# Antibody Fv design against an Actinomadura NTF2 family protein

The target was a nuclear transport factor 2 (NTF2) family protein from an unclassified Actinomadura, and the sequence used may be one domain of it. The site spanned a helical stretch near the N-terminus, a neighboring strand and the adjoining loops. All structures and binding effects described here were computed, and none was measured.

Target sequence: MTSPVLTDQNRLLVLEAVSRFGASDIAGFTELLGEDFVSHNPRVAHDPATQSGRQAFADFLSGPGSAHLRDATVAAKHVLADDALVAVHTHVATPQGDLATVDLFRLDAGKIVEHWDVVQPVPEQVLHPHGMF

Starting Fv, heavy and light variable domains: VH: DVQLQESGPSLVKPSQTLSLTCSVTGDSVSNNAISWIRKFPGNRLEYMGYVKYSGVTNYNPSLKSRISITRDTSKNQYYLDLNSVTTEDTATYYCANGTYDYWGQGTLVTVSA VL: DIVLTQSPATLSVTPGNSVSLSCRASQSVWFLFHWYQQKSHESPRLLIKFVIQRLSGIPSRFSGSGSGTDFTLSINSVETEDFGMYFCQQVNAGHVTFGGGTKLEIK

Residues are numbered sequentially along each chain, without an antibody numbering scheme. Each variant was compared with the parent, meaning the best design up to that point.

## 1. Heavy-chain Thr99 to Val

When heavy-chain Thr99 was changed to Val, predicted binding fell sharply. In the parent, this CDR-H3 threonine lay against the target's Arg20, whereas the variant could not be placed reliably on the target. Valine has nearly the same shape but a methyl in place of the hydroxyl, so polarity may have mattered beside the charged arginine. The starting design remained the parent.

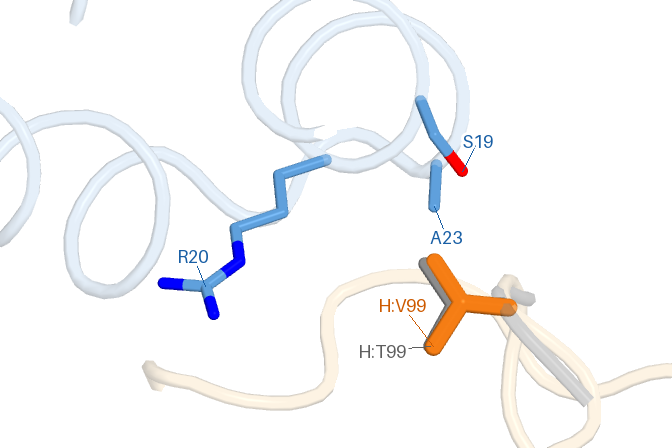
Heavy-chain Thr99 to Val near target Ser19, Arg20 and Ala23, with the old side chain in gray, the new one in orange and target residues in blue. Only one of the repeated predictions is pictured each time, with dashes for its possible hydrogen bonds; a bond that most other predictions lack is treated as absent in the text.

## 2. Light-chain Gln53 to Tyr

Applied to the parent, light-chain Gln53 to Tyr was about neutral for predicted binding. The CDR-L2 glutamine had touched the target's Leu12. Tyrosine kept that contact and also reached Asp8, hydrogen bonding to its backbone. However, light-chain Trp30 lost its hydrogen bond to the backbone of target Lys77, which may have offset the gain. The edit was not kept.

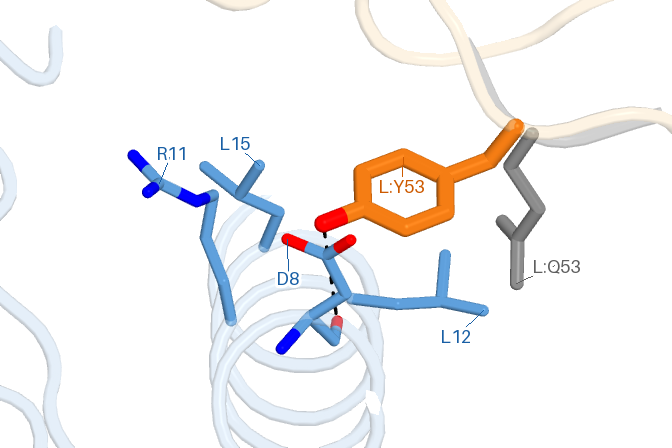
Light-chain Gln53 to Tyr, shown with target Asp8, Arg11, Leu12 and Leu15.

## 3. Heavy-chain Ser54 to Asn

The heavy-chain Ser54 to Asn variant was predicted to bind far worse and was dropped. In CDR-H2, the serine had hydrogen bonded to the target's Asp71. With asparagine, no dependable model of the complex emerged. An amide can also donate a hydrogen bond, but it is bulkier and reaches farther, so the spacing here probably suited a short hydroxyl.

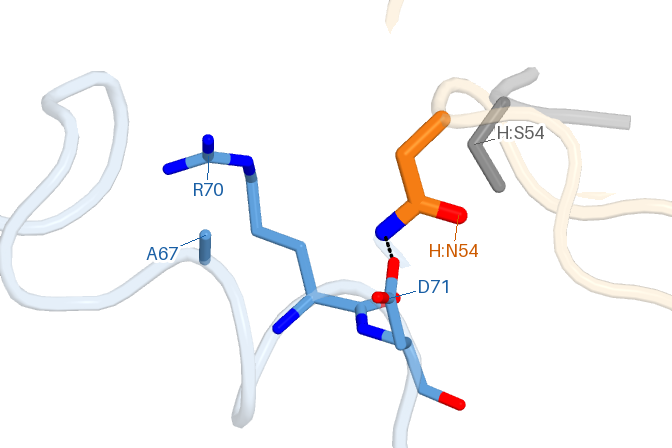
Heavy-chain Ser54 to Asn beside target Ala67, Arg70 and Asp71.

## 4. Light-chain Gln53 to Met

With light-chain Gln53 changed to Met, predicted binding stayed essentially flat. Methionine rested on the target's Leu12, as glutamine had. The two are similar in length and flexibility, and making the side chain nonpolar brought no evident benefit, even beside a leucine. The parent was retained.

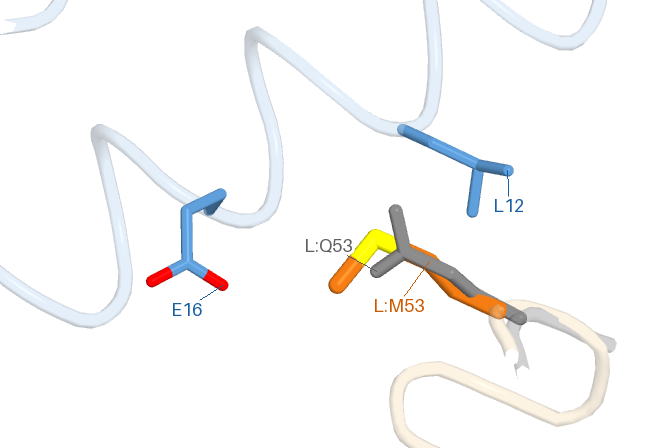
Light-chain Gln53 to Met next to target Leu12 and Glu16.

## 5. Heavy-chain Lys52 to Tyr

In the parent background, heavy-chain Lys52 to Tyr strongly disfavored predicted binding. This CDR-H2 lysine had hydrogen bonded to the backbone of the target's Gly22, Arg70 and Ala72 while lying against Asp71. The variant's binding position was left uncertain.

A lysine's charged tip can donate to several backbone carbonyls at once, and here it bridged distant parts of the target sequence. A rigid ring with a single hydroxyl was unlikely to do the same. Lysine stayed.

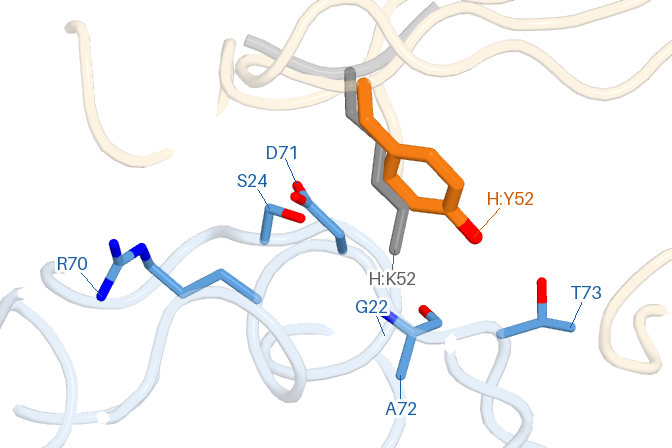
Heavy-chain Lys52 to Tyr, laid onto the parent's pose, with target Gly22, Ser24, Arg70, Asp71, Ala72 and Thr73.

## 6. Light-chain Ile52 to Trp

The light-chain Ile52 to Trp variant was a far poorer predicted binder and was set aside. The CDR-L2 isoleucine had made a nonpolar contact with the target's Leu12, but the tryptophan version gave no trustworthy complex. Since both residues are hydrophobic, size or shape was the likelier problem, with the indole perhaps too large to sit against the helix.

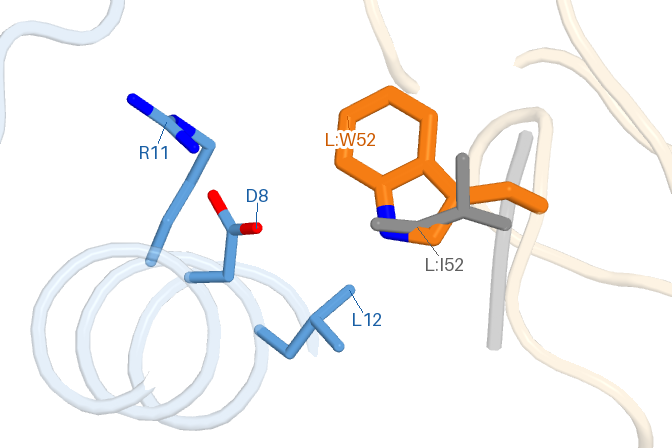
Light-chain Ile52 to Trp facing target Asp8, Arg11 and Leu12.

## 7. Light-chain Phe50 to Asn

When light-chain Phe50 became Asn, predicted binding dropped steeply. The CDR-L2 phenyl ring had lain across the target's Leu12, Leu15, Glu16 and Ser19, which occupy successive turns of a helix. The variant could not be docked with confidence. A small polar amide would probably leave much of that partly hydrophobic face uncovered, and the edit was discarded.

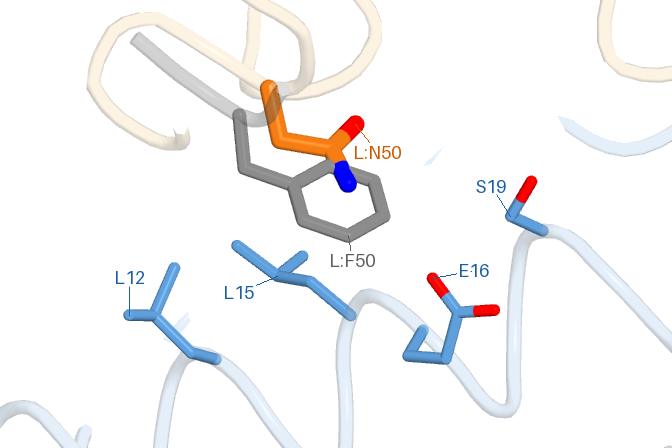
Light-chain Phe50 to Asn against target Leu12, Leu15, Glu16 and Ser19.

## 8. Light-chain Phe50 to Ile

Introduced into the parent, light-chain Phe50 to Ile weighed heavily against predicted binding. No reliable arrangement replaced the ring's contacts with the target helix from Leu12 to Ser19. Isoleucine is nonpolar but shorter and branched, which suggested that hydrophobicity alone could not stand in for a flat ring. The parent did not change.

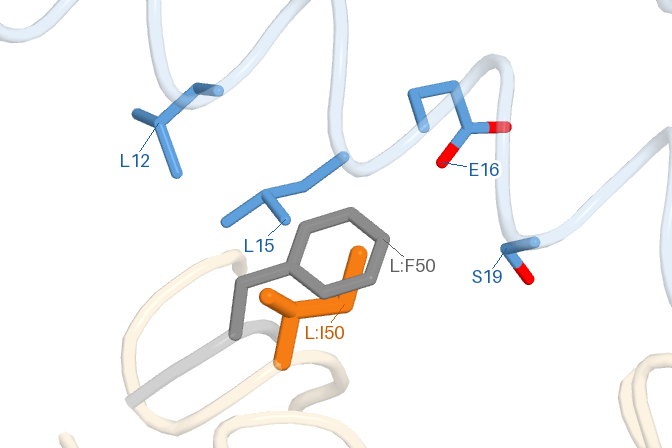
Light-chain Phe50 to Ile, with target Leu12, Leu15, Glu16 and Ser19 drawn.

## 9. Light-chain Phe50 to Trp

The light-chain Phe50 to Trp variant was expected to bind much worse and was not carried forward. Tryptophan preserved the aromatic character of the side chain that had covered the target's Leu12 and Leu15, yet the modelled complex was again unreliable. With polar, aliphatic and larger aromatic replacements all faring badly, this spot appeared to fit the size and shape of phenylalanine closely.

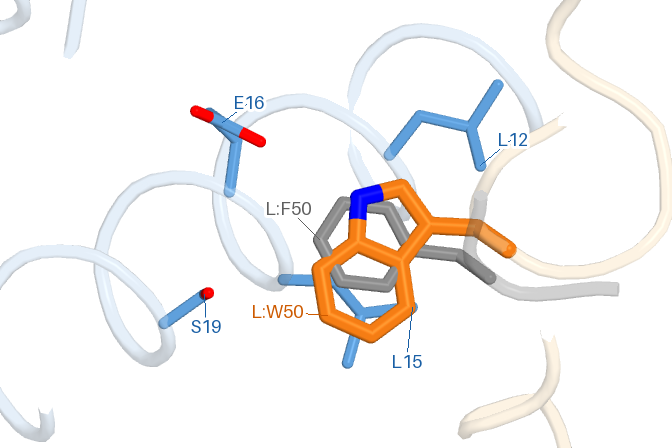
Light-chain Phe50 to Trp alongside target Leu12, Leu15, Glu16 and Ser19.

## 10. Heavy-chain Asn32 to Gln

Once heavy-chain Asn32 was changed to Gln, predicted binding went up. This CDR-H1 position touched the target's Asp25 both before and after, so the contacts did not explain the gain. Glutamine carries the same amide on a longer arm, which may have settled more comfortably against the acidic loop residue. This variant became the parent.

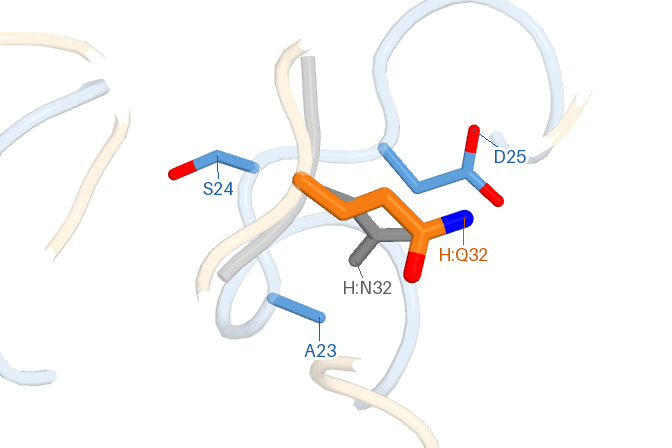
Heavy-chain Asn32 to Gln near target Ala23, Ser24 and Asp25.

## 11. Heavy-chain Val56 to Phe

Applied to the parent, heavy-chain Val56 to Phe strongly favored predicted binding. The CDR-H2 valine had reached only the target's Asp71, while phenylalanine covered Ala72 as well.

Packing also spread elsewhere: heavy-chain Ala33 closed on target Ala23, light-chain Trp30 on Val79 and light-chain Leu32 on Leu15. Heavy-chain Lys52 gave up its contact with Asp71 but kept its hydrogen bonds. The larger ring plausibly filled space along the target loop and helped both chains seat more snugly. The new parent carried heavy-chain Gln32 and Phe56.

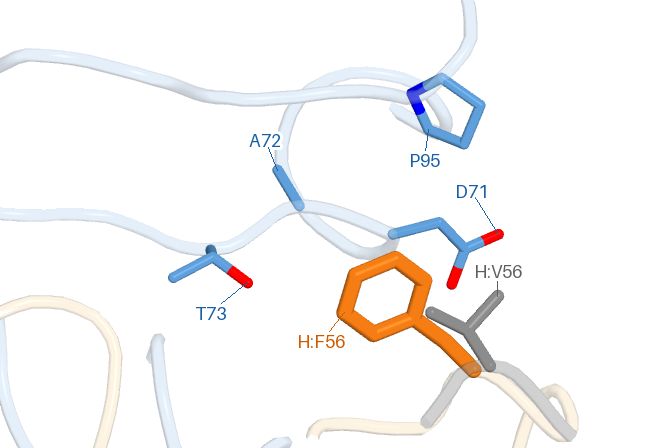
Heavy-chain Val56 to Phe beside target Asp71, Ala72, Thr73 and Pro95.

## 12. Light-chain Gln53 to Val

The light-chain Gln53 to Val variant bound worse in the prediction and was dropped. Valine still touched the target's Leu12, but neighboring light-chain Ile52 lost a contact it had with Asp8 in the current parent. Tyrosine and methionine had been tolerated here, though on an earlier parent. A short side chain branching close to the backbone may have suited this loop less well than the longer ones.

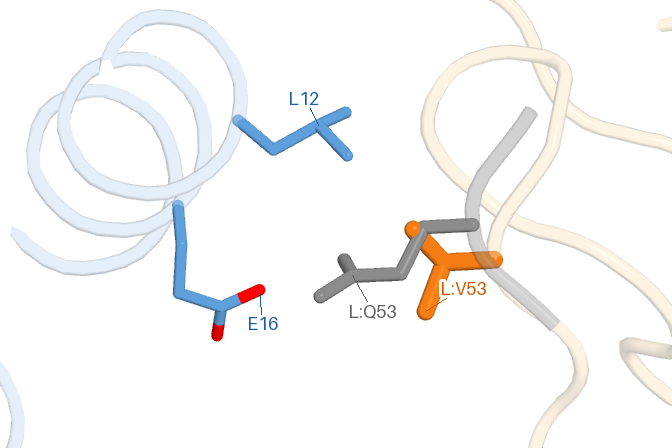
Light-chain Gln53 to Val, shown with target Leu12 and Glu16.

## 13. Heavy-chain Tyr53 to Arg

When heavy-chain Tyr53 was replaced by Arg, predicted binding stayed about level. The CDR-H2 tyrosine had only grazed the target's Ser24, and arginine found no consistent partner. Heavy-chain Lys52 lost its hydrogen bond to target Ala72, and light-chain Leu32 its contact with Leu15, at no clear cost. The position seemed peripheral, and tyrosine was retained.

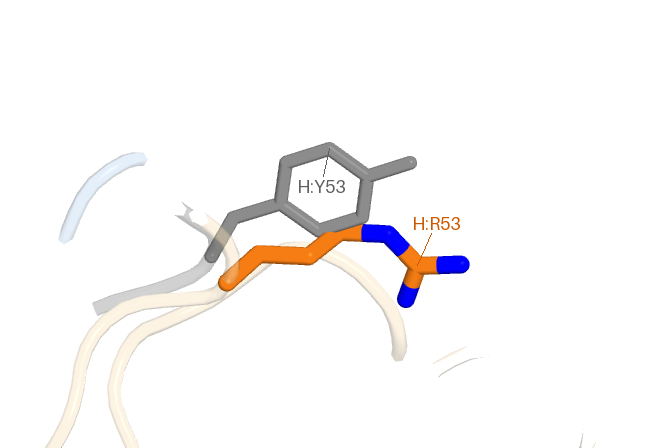
Heavy-chain Tyr53 to Arg, with no target residue close enough to be drawn.

## 14. Heavy-chain Phe56 to Tyr

Made on the parent, heavy-chain Phe56 to Tyr strongly disfavored predicted binding. Tyrosine kept the ring's contacts with the target's Asp71 and Ala72, reached Pro95 and hydrogen bonded to Thr73. Across the interface, however, light-chain Trp30 lost contact with target Val79, light-chain Leu32 with Leu15 and light-chain Ile52 with Asp8.

Accommodating the added hydroxyl may have shifted the Fv enough to loosen the light chain, outweighing the local gains. Phenylalanine stayed.

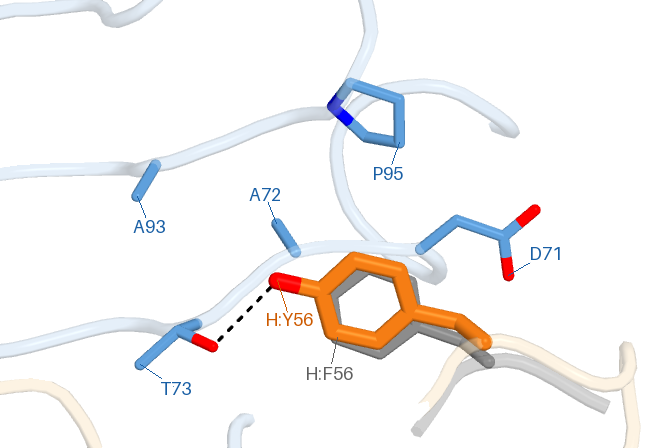
Heavy-chain Phe56 to Tyr among target Asp71, Ala72, Thr73, Ala93 and Pro95.

## 15. Heavy-chain Asn58 to Trp

The heavy-chain Asn58 to Trp variant was a weaker predicted binder and was not kept. Both side chains merely brushed the target's Thr73 from CDR-H2, so the large ring added no useful packing. The contacts offered no clear reason for the decline.

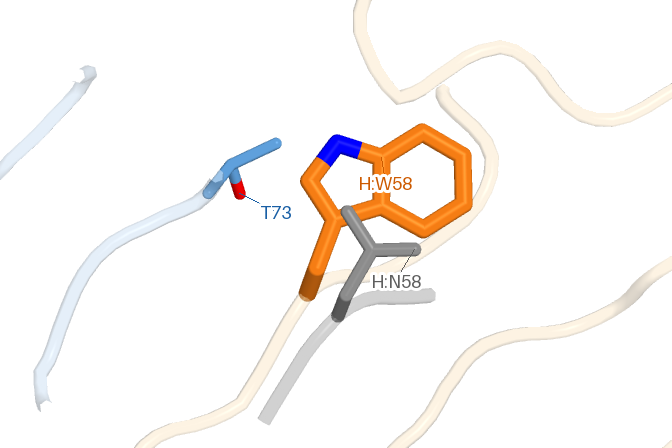
Heavy-chain Asn58 to Trp near target Thr73.

## 16. Light-chain Leu32 to Gly

With light-chain Leu32 changed to Gly, predicted binding went down. The CDR-L1 leucine had rested on the target's Leu15, and glycine made no lasting contact. Light-chain Trp30 also came away from target Val79, and light-chain Asn92 lost its hydrogen bond to the backbone of Ala76. Removing the side chain probably both opened a gap and made the loop more flexible. The parent was retained.

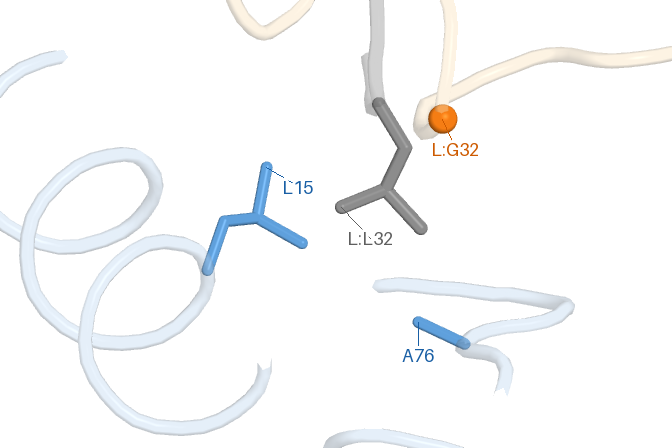
Light-chain Leu32 to Gly, shown with target Leu15 and Ala76.

## The best design

The best design combined heavy-chain Asn32 to Gln and Val56 to Phe with the original light chain. It was predicted to bind far better than the starting Fv, and its interface was modelled with confidence.

Final Fv: VH: DVQLQESGPSLVKPSQTLSLTCSVTGDSVSNQAISWIRKFPGNRLEYMGYVKYSGFTNYNPSLKSRISITRDTSKNQYYLDLNSVTTEDTATYYCANGTYDYWGQGTLVTVSA VL: DIVLTQSPATLSVTPGNSVSLSCRASQSVWFLFHWYQQKSHESPRLLIKFVIQRLSGIPSRFSGSGSGTDFTLSINSVETEDFGMYFCQQVNAGHVTFGGGTKLEIK

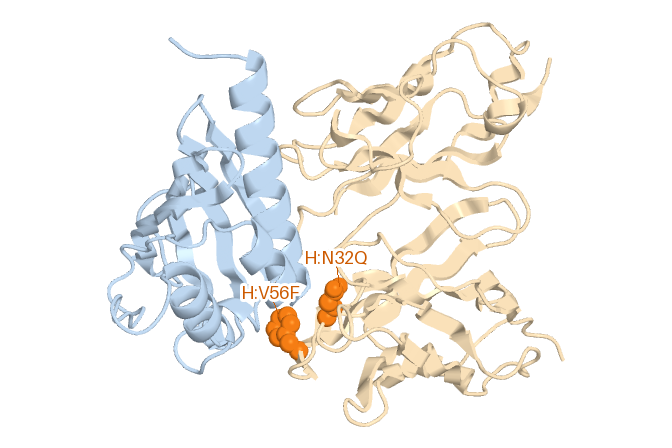
The whole final complex, with the target in pale blue, the binder in pale orange and the side chains that differ from the start as orange spheres.

## What the predictions favor against this target

On the target's helix, the predictions favored closely fitted nonpolar side chains around Leu12 and Leu15: light-chain Phe50, Ile52 and Leu32. Light-chain position 53 accepted Gln, Met or Tyr. Further contacts, never edited directly, came from light-chain Phe31 on the helix and Val79, light-chain Trp30 and Asn92 along the strand, and a salt bridge from light-chain Lys49 to Glu16.

Around the target's Asp71, they favored heavy-chain Lys52 for bonding to backbone carbonyls, the short hydroxyl of heavy-chain Ser54, and a plain phenyl ring at heavy-chain position 56. Polar heavy-chain Thr99 suited the target's Arg20, and heavy-chain Gln32 suited Asp25, near where heavy-chain Ala33 paired backbone to backbone with Ala23.

The predictions argued against tryptophan at light-chain positions 50 and 52 or heavy-chain position 58, and against shrinking light-chain residues 32, 50 or 53. Even near matches, such as Val for heavy-chain Thr99 or Tyr for heavy-chain Phe56, were costly. A new hydrogen bond brought no predicted benefit when contacts elsewhere were lost, and the largest gain came with closer packing by both chains.